Target, MaoC family dehydratase: MTVIESIAGLREHVGREVAVSEWFEVKQEHIDDFAATTGDRQWIHTDPERARRESPFGTTVAHGFLTLSLLPELARQAMRVAGVRMSVNYGLNRVRFVAPVPAGAYIRGRFSLSKVEEIEGGVQAEWSVTVEREGGTKPCCVAEWLVRYYE
Starting binder, a nanobody: QVQLVESGGGPVEAGGSLRLSCAASGRTDDIFAMAWFRQAPGKEREFLSVLIWDEDLTSIADSVKGRFTMSRDPAKITVYLQMNGLKPEDTAVYYCAAPKEWAGMVFSEGEDYDDWGQGTQVTVSS

Residues are numbered sequentially along each chain as shown, not by an antibody numbering scheme. Every structure and every outcome below is a prediction model's reading of the interface, not a laboratory measurement.

The modelled site on the target combined a greasy surface with scattered charge. Helical residues W43, I44, H45, R53, E54 and G64 lay beside strand residues R96, F97 and R133, and loops supplied S55, P56, F57, V61, A62, V98, A99, P100, T137 and K138.

In the starting design, binder CDR2 residues V50, I52 and L57 rested on target P56, with I52 and L57 also reaching F57. The side chain of S59 hydrogen-bonded to the backbone of target E54. Two acids formed salt bridges, D54 with K138 and E55 with R133. From CDR3, W102 lay against G64, F97, A99 and P100, the backbone of G104 hydrogen-bonded to Q42, V106 covered Q42 and W43, and F107 met P56 and F57. This design was the first incumbent, and each mutant was compared with the incumbent of its moment.

## Mutant 1: positions 57 and 104

Modeling suggested that, upon L to K at position 57 and G to P at position 104, the binder lost much of its affinity for the target. In the incumbent, L57 sat on target P56 and F57, and the backbone of G104 bonded to Q42. The mutant was not placed reliably enough to read new contacts. A charged lysine probably suited the greasy P56 and F57 surface poorly, although proline's stiffer backbone could equally have mattered. The incumbent stayed.

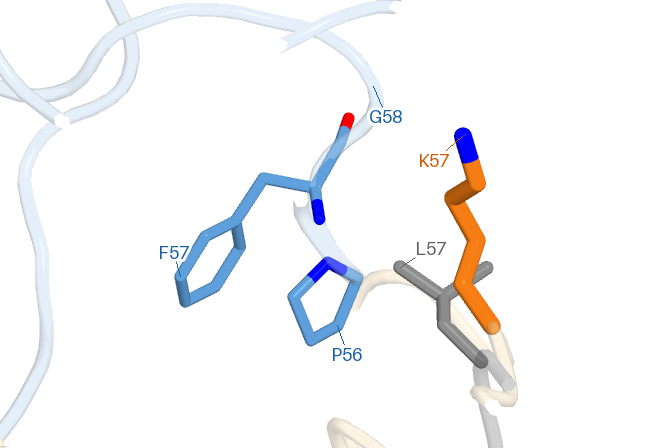
L to K at position 57, with the old side chain in gray, the new one in orange and target residues P56, F57 and G58 in blue. Dashes in these pictures mark polar contacts in a single prediction; the description keeps to bonds found in a majority of the models.

## Mutant 2: positions 106 and 111

Following V to P at position 106 and E to G at position 111, predicted binding to the target was reduced. V106 had packed against target Q42 and W43, while E111, also in CDR3, had no steady partner on the target. The model gave no dependable position for either replacement, so the contacts could not show which mutation was responsible. The incumbent stayed.

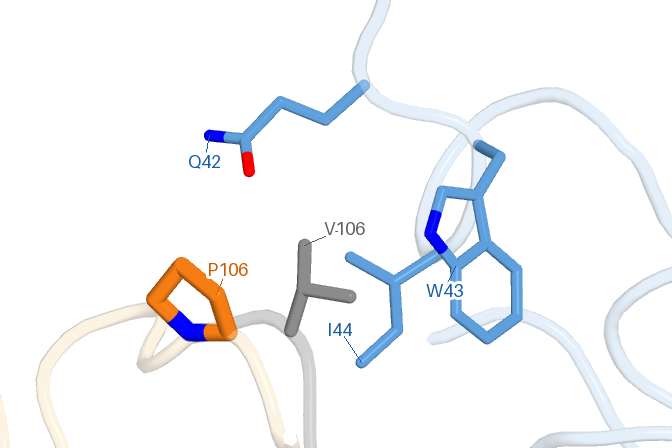
V to P at position 106, shown with target residues Q42, W43 and I44.

## Mutant 3: positions 100 and 106

Introduced into the incumbent, K to E at position 100 and V to A at position 106 produced a predicted gain in binding to the target. Neither K100 nor E100 held a steady contact. A106 kept the packing on target W43 but gave up Q42, and the unmutated F32 in CDR1 now lay against F57. Exchanging a positive charge for a negative one may have suited a site containing R96, R133 and K138, but the contacts did not settle the matter. Both mutations were carried forward in the new incumbent.

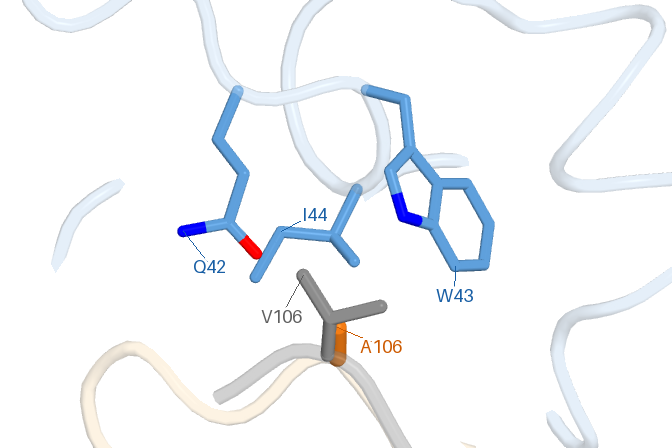
V to A at position 106, shown with target residues Q42, W43 and I44.

## Mutant 4: positions 54 and 107

Modeling suggested that, upon D to T at position 54 and F to S at position 107, the binder lost much of its affinity for the target. D54 had hydrogen-bonded to target T137 and paired with the charge of K138, while F107 had covered P56 and F57. No trustworthy contacts emerged for T54 or S107. Threonine carries no charge to offer K138, and serine is smaller and more polar than phenylalanine; either change could plausibly have contributed. The incumbent stayed.

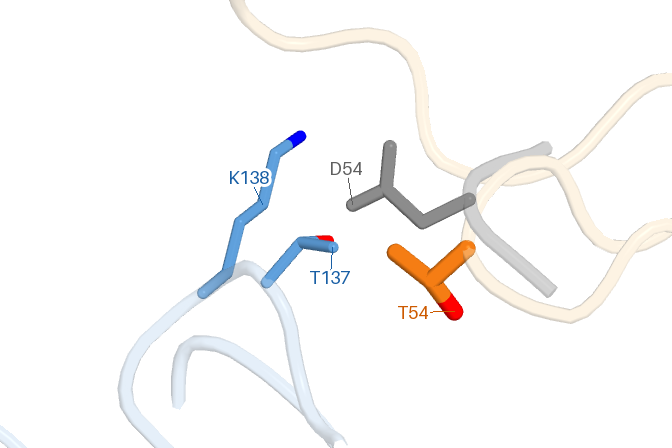
D to T at position 54, with the variant laid onto the earlier design's pose beside target residues T137 and K138.

## Mutant 5: positions 104 and 106

Following G to P at position 104 and A to V at position 106, predicted binding to the target was greatly reduced. The backbone of G104 had bonded to target Q42, and A106 had packed on W43. Neither new residue could be placed with confidence. Valine had already occupied position 106 in the starting design, so the proline, which restricts the backbone, was the likelier cause, though the pair was not separated. The incumbent stayed.

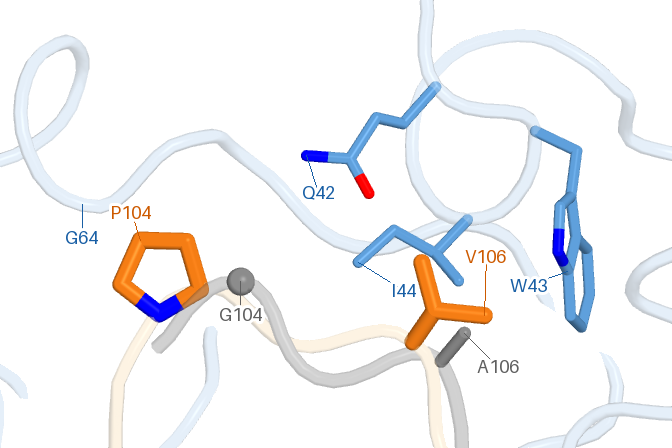
G to P at position 104 and A to V at position 106, shown with target residues Q42, W43, I44 and G64.

## Mutant 6: positions 32 and 99

Introduced into the incumbent, F to L at position 32 and P to V at position 99 produced a large predicted gain in binding to the target. F32 had touched target F57 and P100; L32 packed on K138 instead. Position 99, in CDR3, had no steady contact before or after. Elsewhere, binder E101 formed a salt bridge with R96, and W102 gained H45 and V61 while losing G64 and its hydrogen bond to the F97 backbone. D54 no longer packed on K138 but kept its salt bridge. The new charge pairing may have helped; how the two mutations shared the gain was unresolved. Both were carried forward.

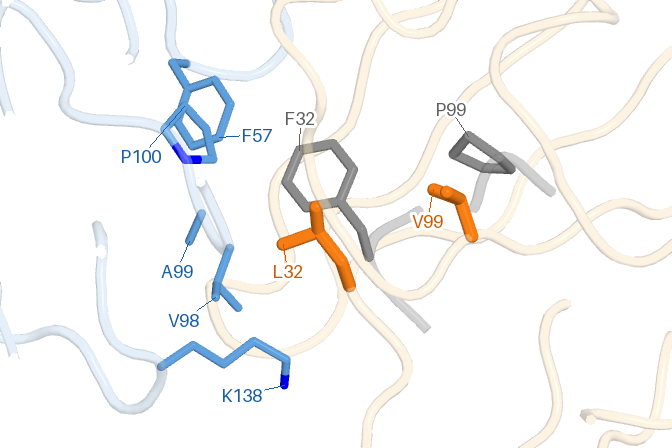
F to L at position 32 and P to V at position 99, shown with target residues F57, V98, A99, P100 and K138.

## Mutant 7: positions 32 and 104

Modeling suggested that, upon L to Y at position 32 and G to A at position 104, the binder lost much of its affinity for the target. L32 had packed on target K138, and G104 now made only light contact with Q42 and I44. The mutant's interface was too uncertain to interpret. Tyrosine's larger, aromatic side chain may have fitted less well beside K138, but alanine at 104 was not ruled out as the cause. The incumbent stayed.

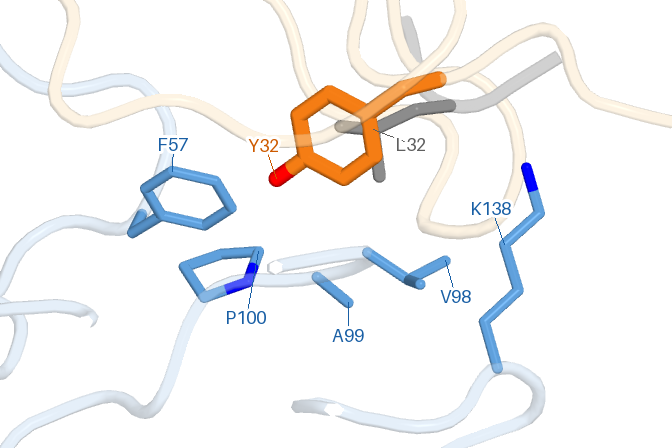
L to Y at position 32, shown with target residues F57, V98, A99, P100 and K138.

## Mutant 8: positions 54 and 106

Following D to L at position 54 and A to Y at position 106, predicted binding to the target was greatly reduced. D54 had held target T137 by a hydrogen bond and K138 by a salt bridge, and A106 had sat on W43. The replacements had no reliable placement. Leucine cannot answer the charge of K138, which probably cost something, while the much bulkier tyrosine may have added to the loss. The incumbent stayed.

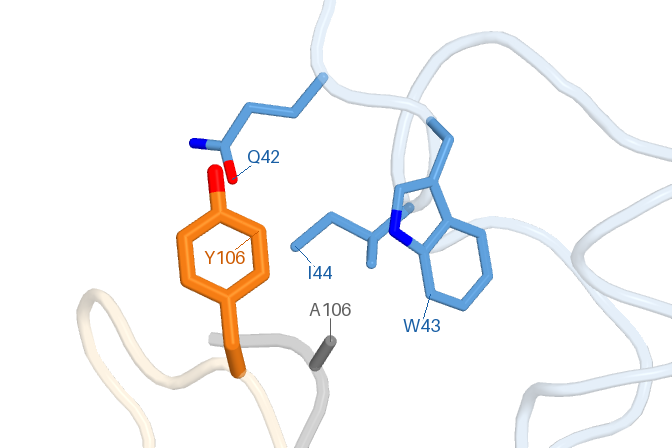
A to Y at position 106, with the variant laid onto the earlier design's pose beside target residues Q42, W43 and I44.

## Mutant 9: positions 32, 59 and 107

Introduced into the incumbent, L to P at position 32, S to M at position 59 and F to V at position 107 produced a large predicted loss in binding to the target. L32 had packed on target K138, S59 had hydrogen-bonded to the E54 backbone and rested on P56, and F107 had lightly touched P56 and F57. None of the new contacts could be read. Methionine's side chain cannot replace serine's hydrogen bond, one plausible reason among three simultaneous changes. The incumbent stayed.

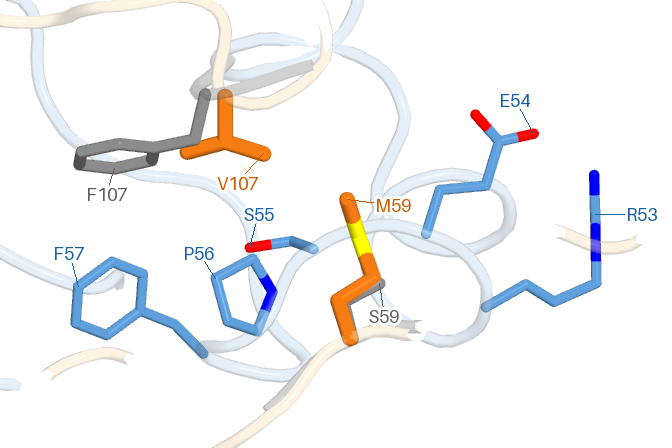
S to M at position 59 and F to V at position 107, with the variant laid onto the earlier design's pose beside target residues R53, E54, S55, P56 and F57.

## Mutant 10: positions 105 and 106

Modeling suggested that, upon M to A at position 105 and A to P at position 106, the binder roughly retained its affinity for the target. Both M105 and A105 only grazed target I44. P106 kept the contact with W43 and added I44, while F107 gained P100 and W102 lost H45. These gains and losses may have offset one another. With no clear advantage, neither mutation was carried forward.

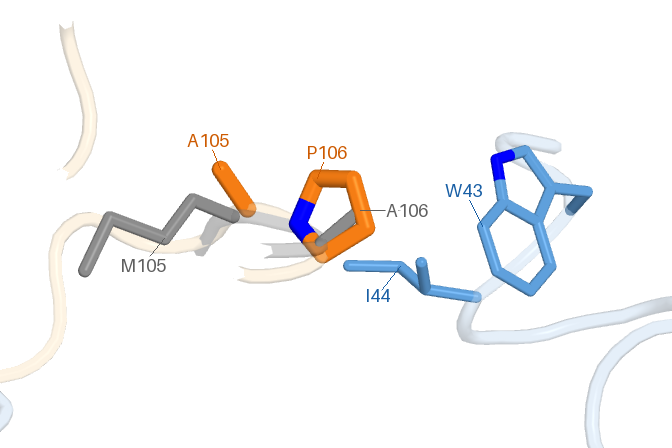
M to A at position 105 and A to P at position 106, shown with target residues W43 and I44.

## Mutant 11: positions 57 and 59

Following L to K at position 57 and S to Y at position 59, predicted binding to the target was greatly reduced. Where L57 had packed firmly on target P56 and F57, K57 made only slight contact. Y59 spread over R53, E54 and P56 but lost serine's hydrogen bond to the E54 backbone. The added surface apparently did not compensate for weaker greasy packing and the missing bond. The incumbent stayed.

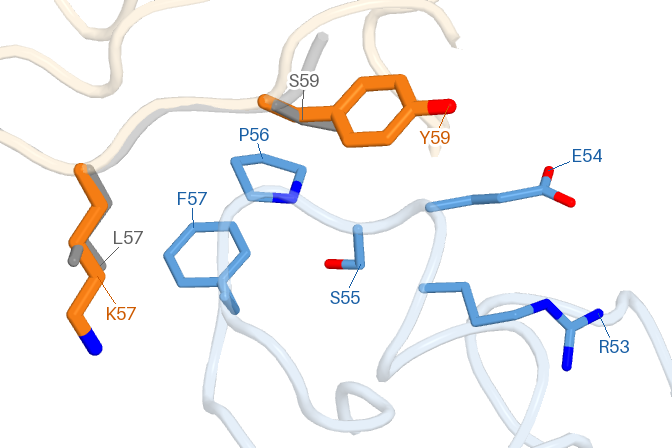
S to Y at position 59 and L to K at position 57, shown with target residues R53, E54, S55, P56 and F57.

## Mutant 12: positions 57 and 102

Introduced into the incumbent, L to F at position 57 and W to R at position 102 produced a large predicted loss in binding to the target. L57 had covered target P56 and F57. W102 had packed on H45, V61, A99 and P100, with a backbone-to-backbone hydrogen bond to V98. The mutant gave no dependable contacts. Arginine's charge was probably a poor substitute for tryptophan's broad aromatic surface here, though the effect of F57 could not be separated. The incumbent stayed.

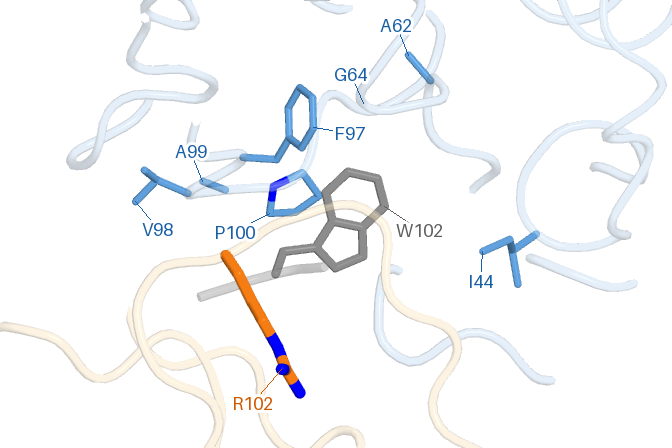
W to R at position 102, shown with target residues I44, A62, G64, F97, V98, A99 and P100.

## Mutant 13: positions 59 and 102

Modeling suggested that, upon S to Q at position 59 and W to I at position 102, the binder lost much of its affinity for the target. S59 had bonded to the E54 backbone and touched P56; W102 had filled the surface formed by H45, V61, A99 and P100. The new arrangement was not resolved with confidence. Isoleucine is greasy but smaller than tryptophan, so it may have covered less of that surface, while the longer glutamine may have fitted poorly near E54. The incumbent stayed.

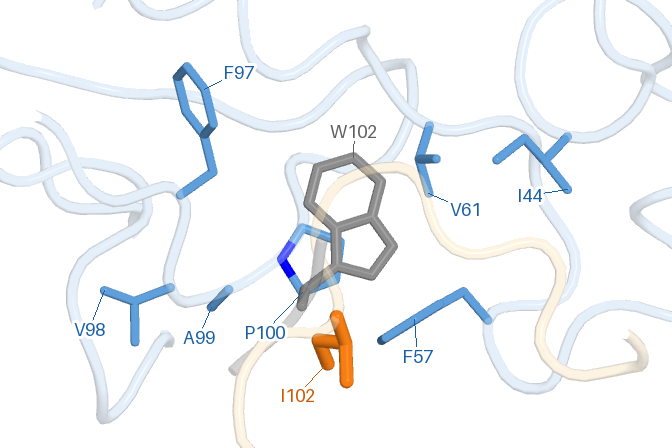
W to I at position 102, shown with target residues I44, F57, V61, F97, V98, A99 and P100.

## Mutant 14: positions 32, 100 and 105

Following L to F at position 32, E to S at position 100 and M to A at position 105, predicted binding to the target was greatly reduced. F32 left target K138 for A99 and P100. E100's light touch on V98 disappeared with serine, and A105 grazed I44 much as M105 had. The larger aromatic at position 32 may have been less suitable than leucine, but the loss of E100's charge remained another possible cause. The incumbent stayed.

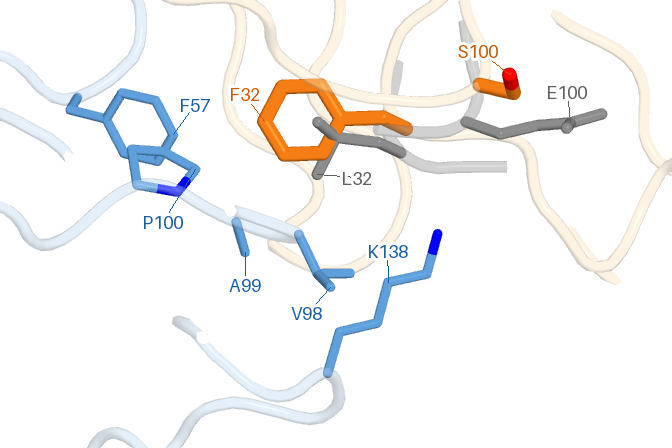
L to F at position 32 and E to S at position 100, shown with target residues F57, V98, A99, P100 and K138.

## Mutant 15: positions 57 and 106

Introduced into the incumbent, L to K at position 57 and A to P at position 106 produced a predicted loss in binding to the target. K57 again only skimmed target P56 and F57, which L57 had packed against. P106 preserved the contact with W43, and D54 gained packing on T137. Since proline at 106 had been tolerated alongside A105, the charged lysine on a greasy patch was the likelier problem, without being proven so. The incumbent stayed.

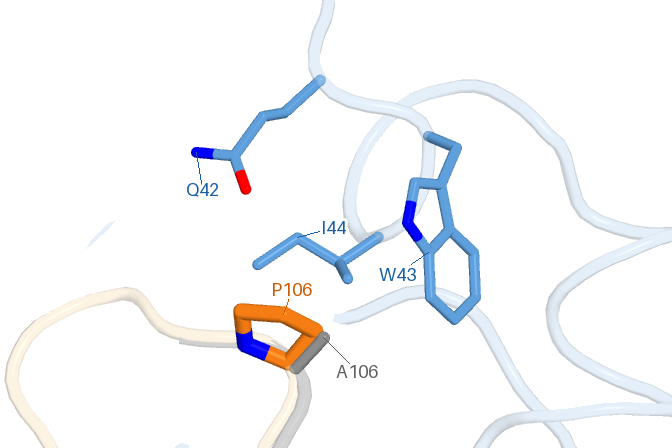
A to P at position 106, shown with target residues Q42, W43 and I44.

## Mutant 16: positions 104 and 107

Modeling suggested that, upon G to L at position 104 and F to W at position 107, the binder lost much of its affinity for the target. G104 had lightly touched target Q42 and I44, and F107 had done the same to P56 and F57. Neither replacement was positioned reliably. Both were larger than the residues they replaced, so crowding was a reasonable suspicion, but the contacts could not confirm it. The incumbent stayed.

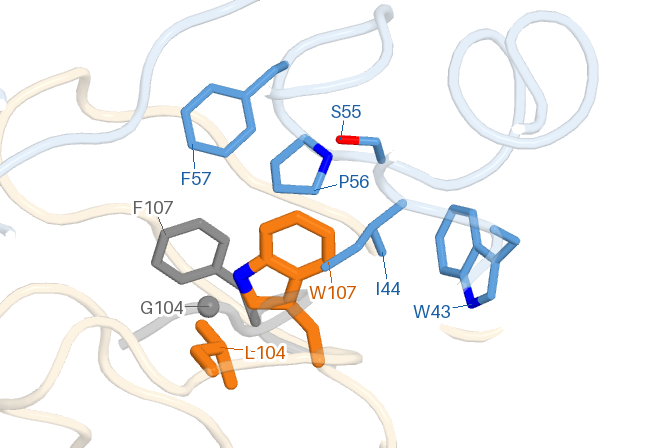
F to W at position 107 and G to L at position 104, shown with target residues W43, I44, S55, P56 and F57.

## Mutant 17: positions 30 and 59

Following D to W at position 30 and S to F at position 59, predicted binding to the target was greatly reduced. In CDR1, W30 grazed target K138 just as D30 had. F59 packed on E54 and P56 but had no counterpart to serine's hydrogen bond with the E54 backbone. That missing bond probably contributed, as may the removal of D30's negative charge near K138. The incumbent stayed.

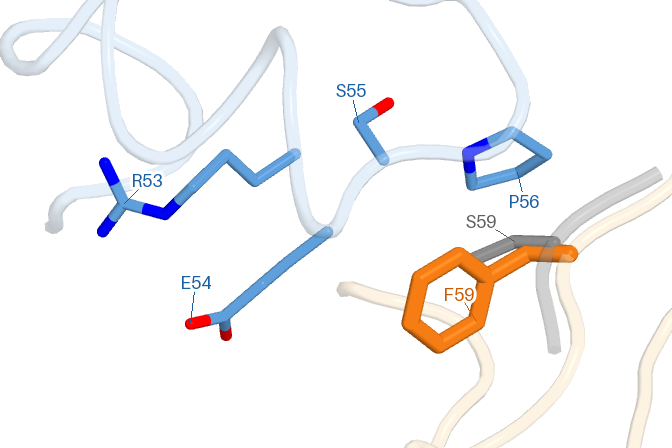
S to F at position 59, shown with target residues R53, E54, S55 and P56.

## Mutant 18: positions 29, 103 and 105

Introduced into the incumbent, D to S at position 29, A to G at position 103 and M to A at position 105 produced a predicted gain in binding to the target. S29 kept the faint contact that D29 had made with target K138, and A105 still grazed I44. The clearest change was at position 103, where a light touch on F97 became a backbone-to-backbone hydrogen bond. W102 lost H45. Glycine's freer backbone may have favored the new bond, but the three mutations were not tested apart. All three were carried forward.

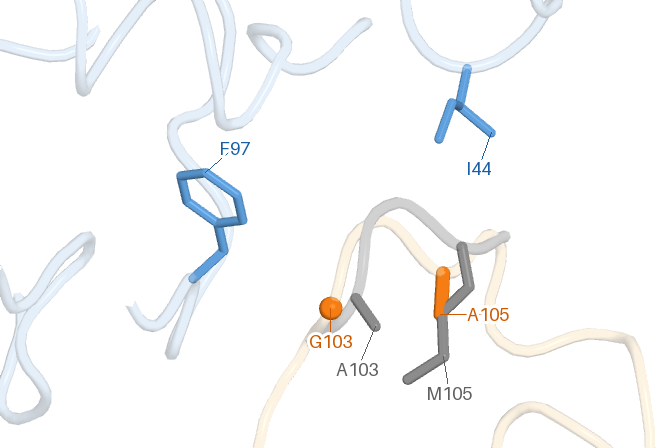
A to G at position 103 and M to A at position 105, shown with target residues I44 and F97.

## The overall best design

The mutant with S29, G103 and A105 remained the best of the series. It also carried L32, V99, E100 and A106 from earlier rounds, and was predicted to bind far better than the starting design.

Overall best binder: QVQLVESGGGPVEAGGSLRLSCAASGRTSDILAMAWFRQAPGKEREFLSVLIWDEDLTSIADSVKGRFTMSRDPAKITVYLQMNGLKPEDTAVYYCAAVEEWGGAAFSEGEDYDDWGQGTQVTVSS

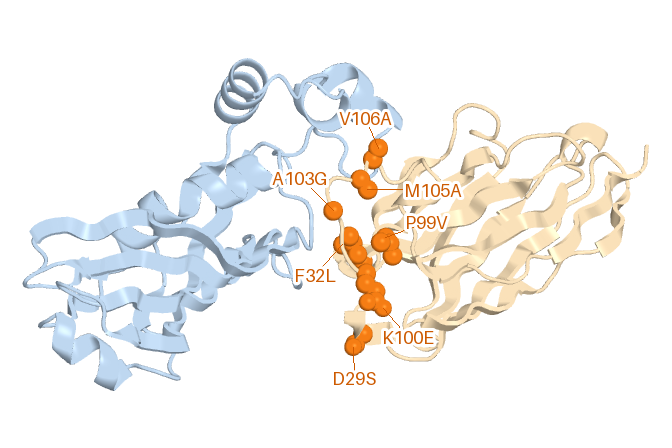
The whole final complex, with the target in pale blue, the binder in pale orange and the side chains that differ from the start as orange spheres.

## What this target wants from a binder

Mutations were always made in combination, so these lessons are what the predictions favor, not isolated effects.

The target's P56 and F57 called for compact, greasy side chains. V50, I52 and L57 supplied them in the final model, although V50 and I52 were never varied. Lysine at 57 accompanied a loss every time; phenylalanine there was tried only beside a change at W102. Next to this patch, position 59 favored serine, small and able to hydrogen-bond to the E54 backbone. Methionine, tyrosine, glutamine and phenylalanine all appeared in much weaker mutants.

The target's basic residues favored acids: D54 for K138, E55 for R133 and E101 for R96. Only D54 was tested, and uncharged threonine and leucine both coincided with large losses. Glutamate at 100 appeared in a gain, with less certain credit. The final model also left binder D62 near target E54, an unfavorable pairing of like charges.

Position 102 favored tryptophan, whose broad surface met V61, F97, A99 and P100; arginine and isoleucine both accompanied large losses. At 32, leucine beside K138 looked better than phenylalanine, tyrosine or proline. Position 107 favored phenylalanine over serine, valine or tryptophan, even though its contacts were often light.

Glycine at 104 was best left alone, since proline, alanine and leucine all came with large losses. Glycine at 103 accompanied a gain and a new backbone bond to F97. Position 106 favored a small residue against W43: alanine served well, proline had mixed results, and tyrosine appeared only in a much weaker mutant. Alanine at 105 was compatible with a strong interface, but its own contribution remained unknown.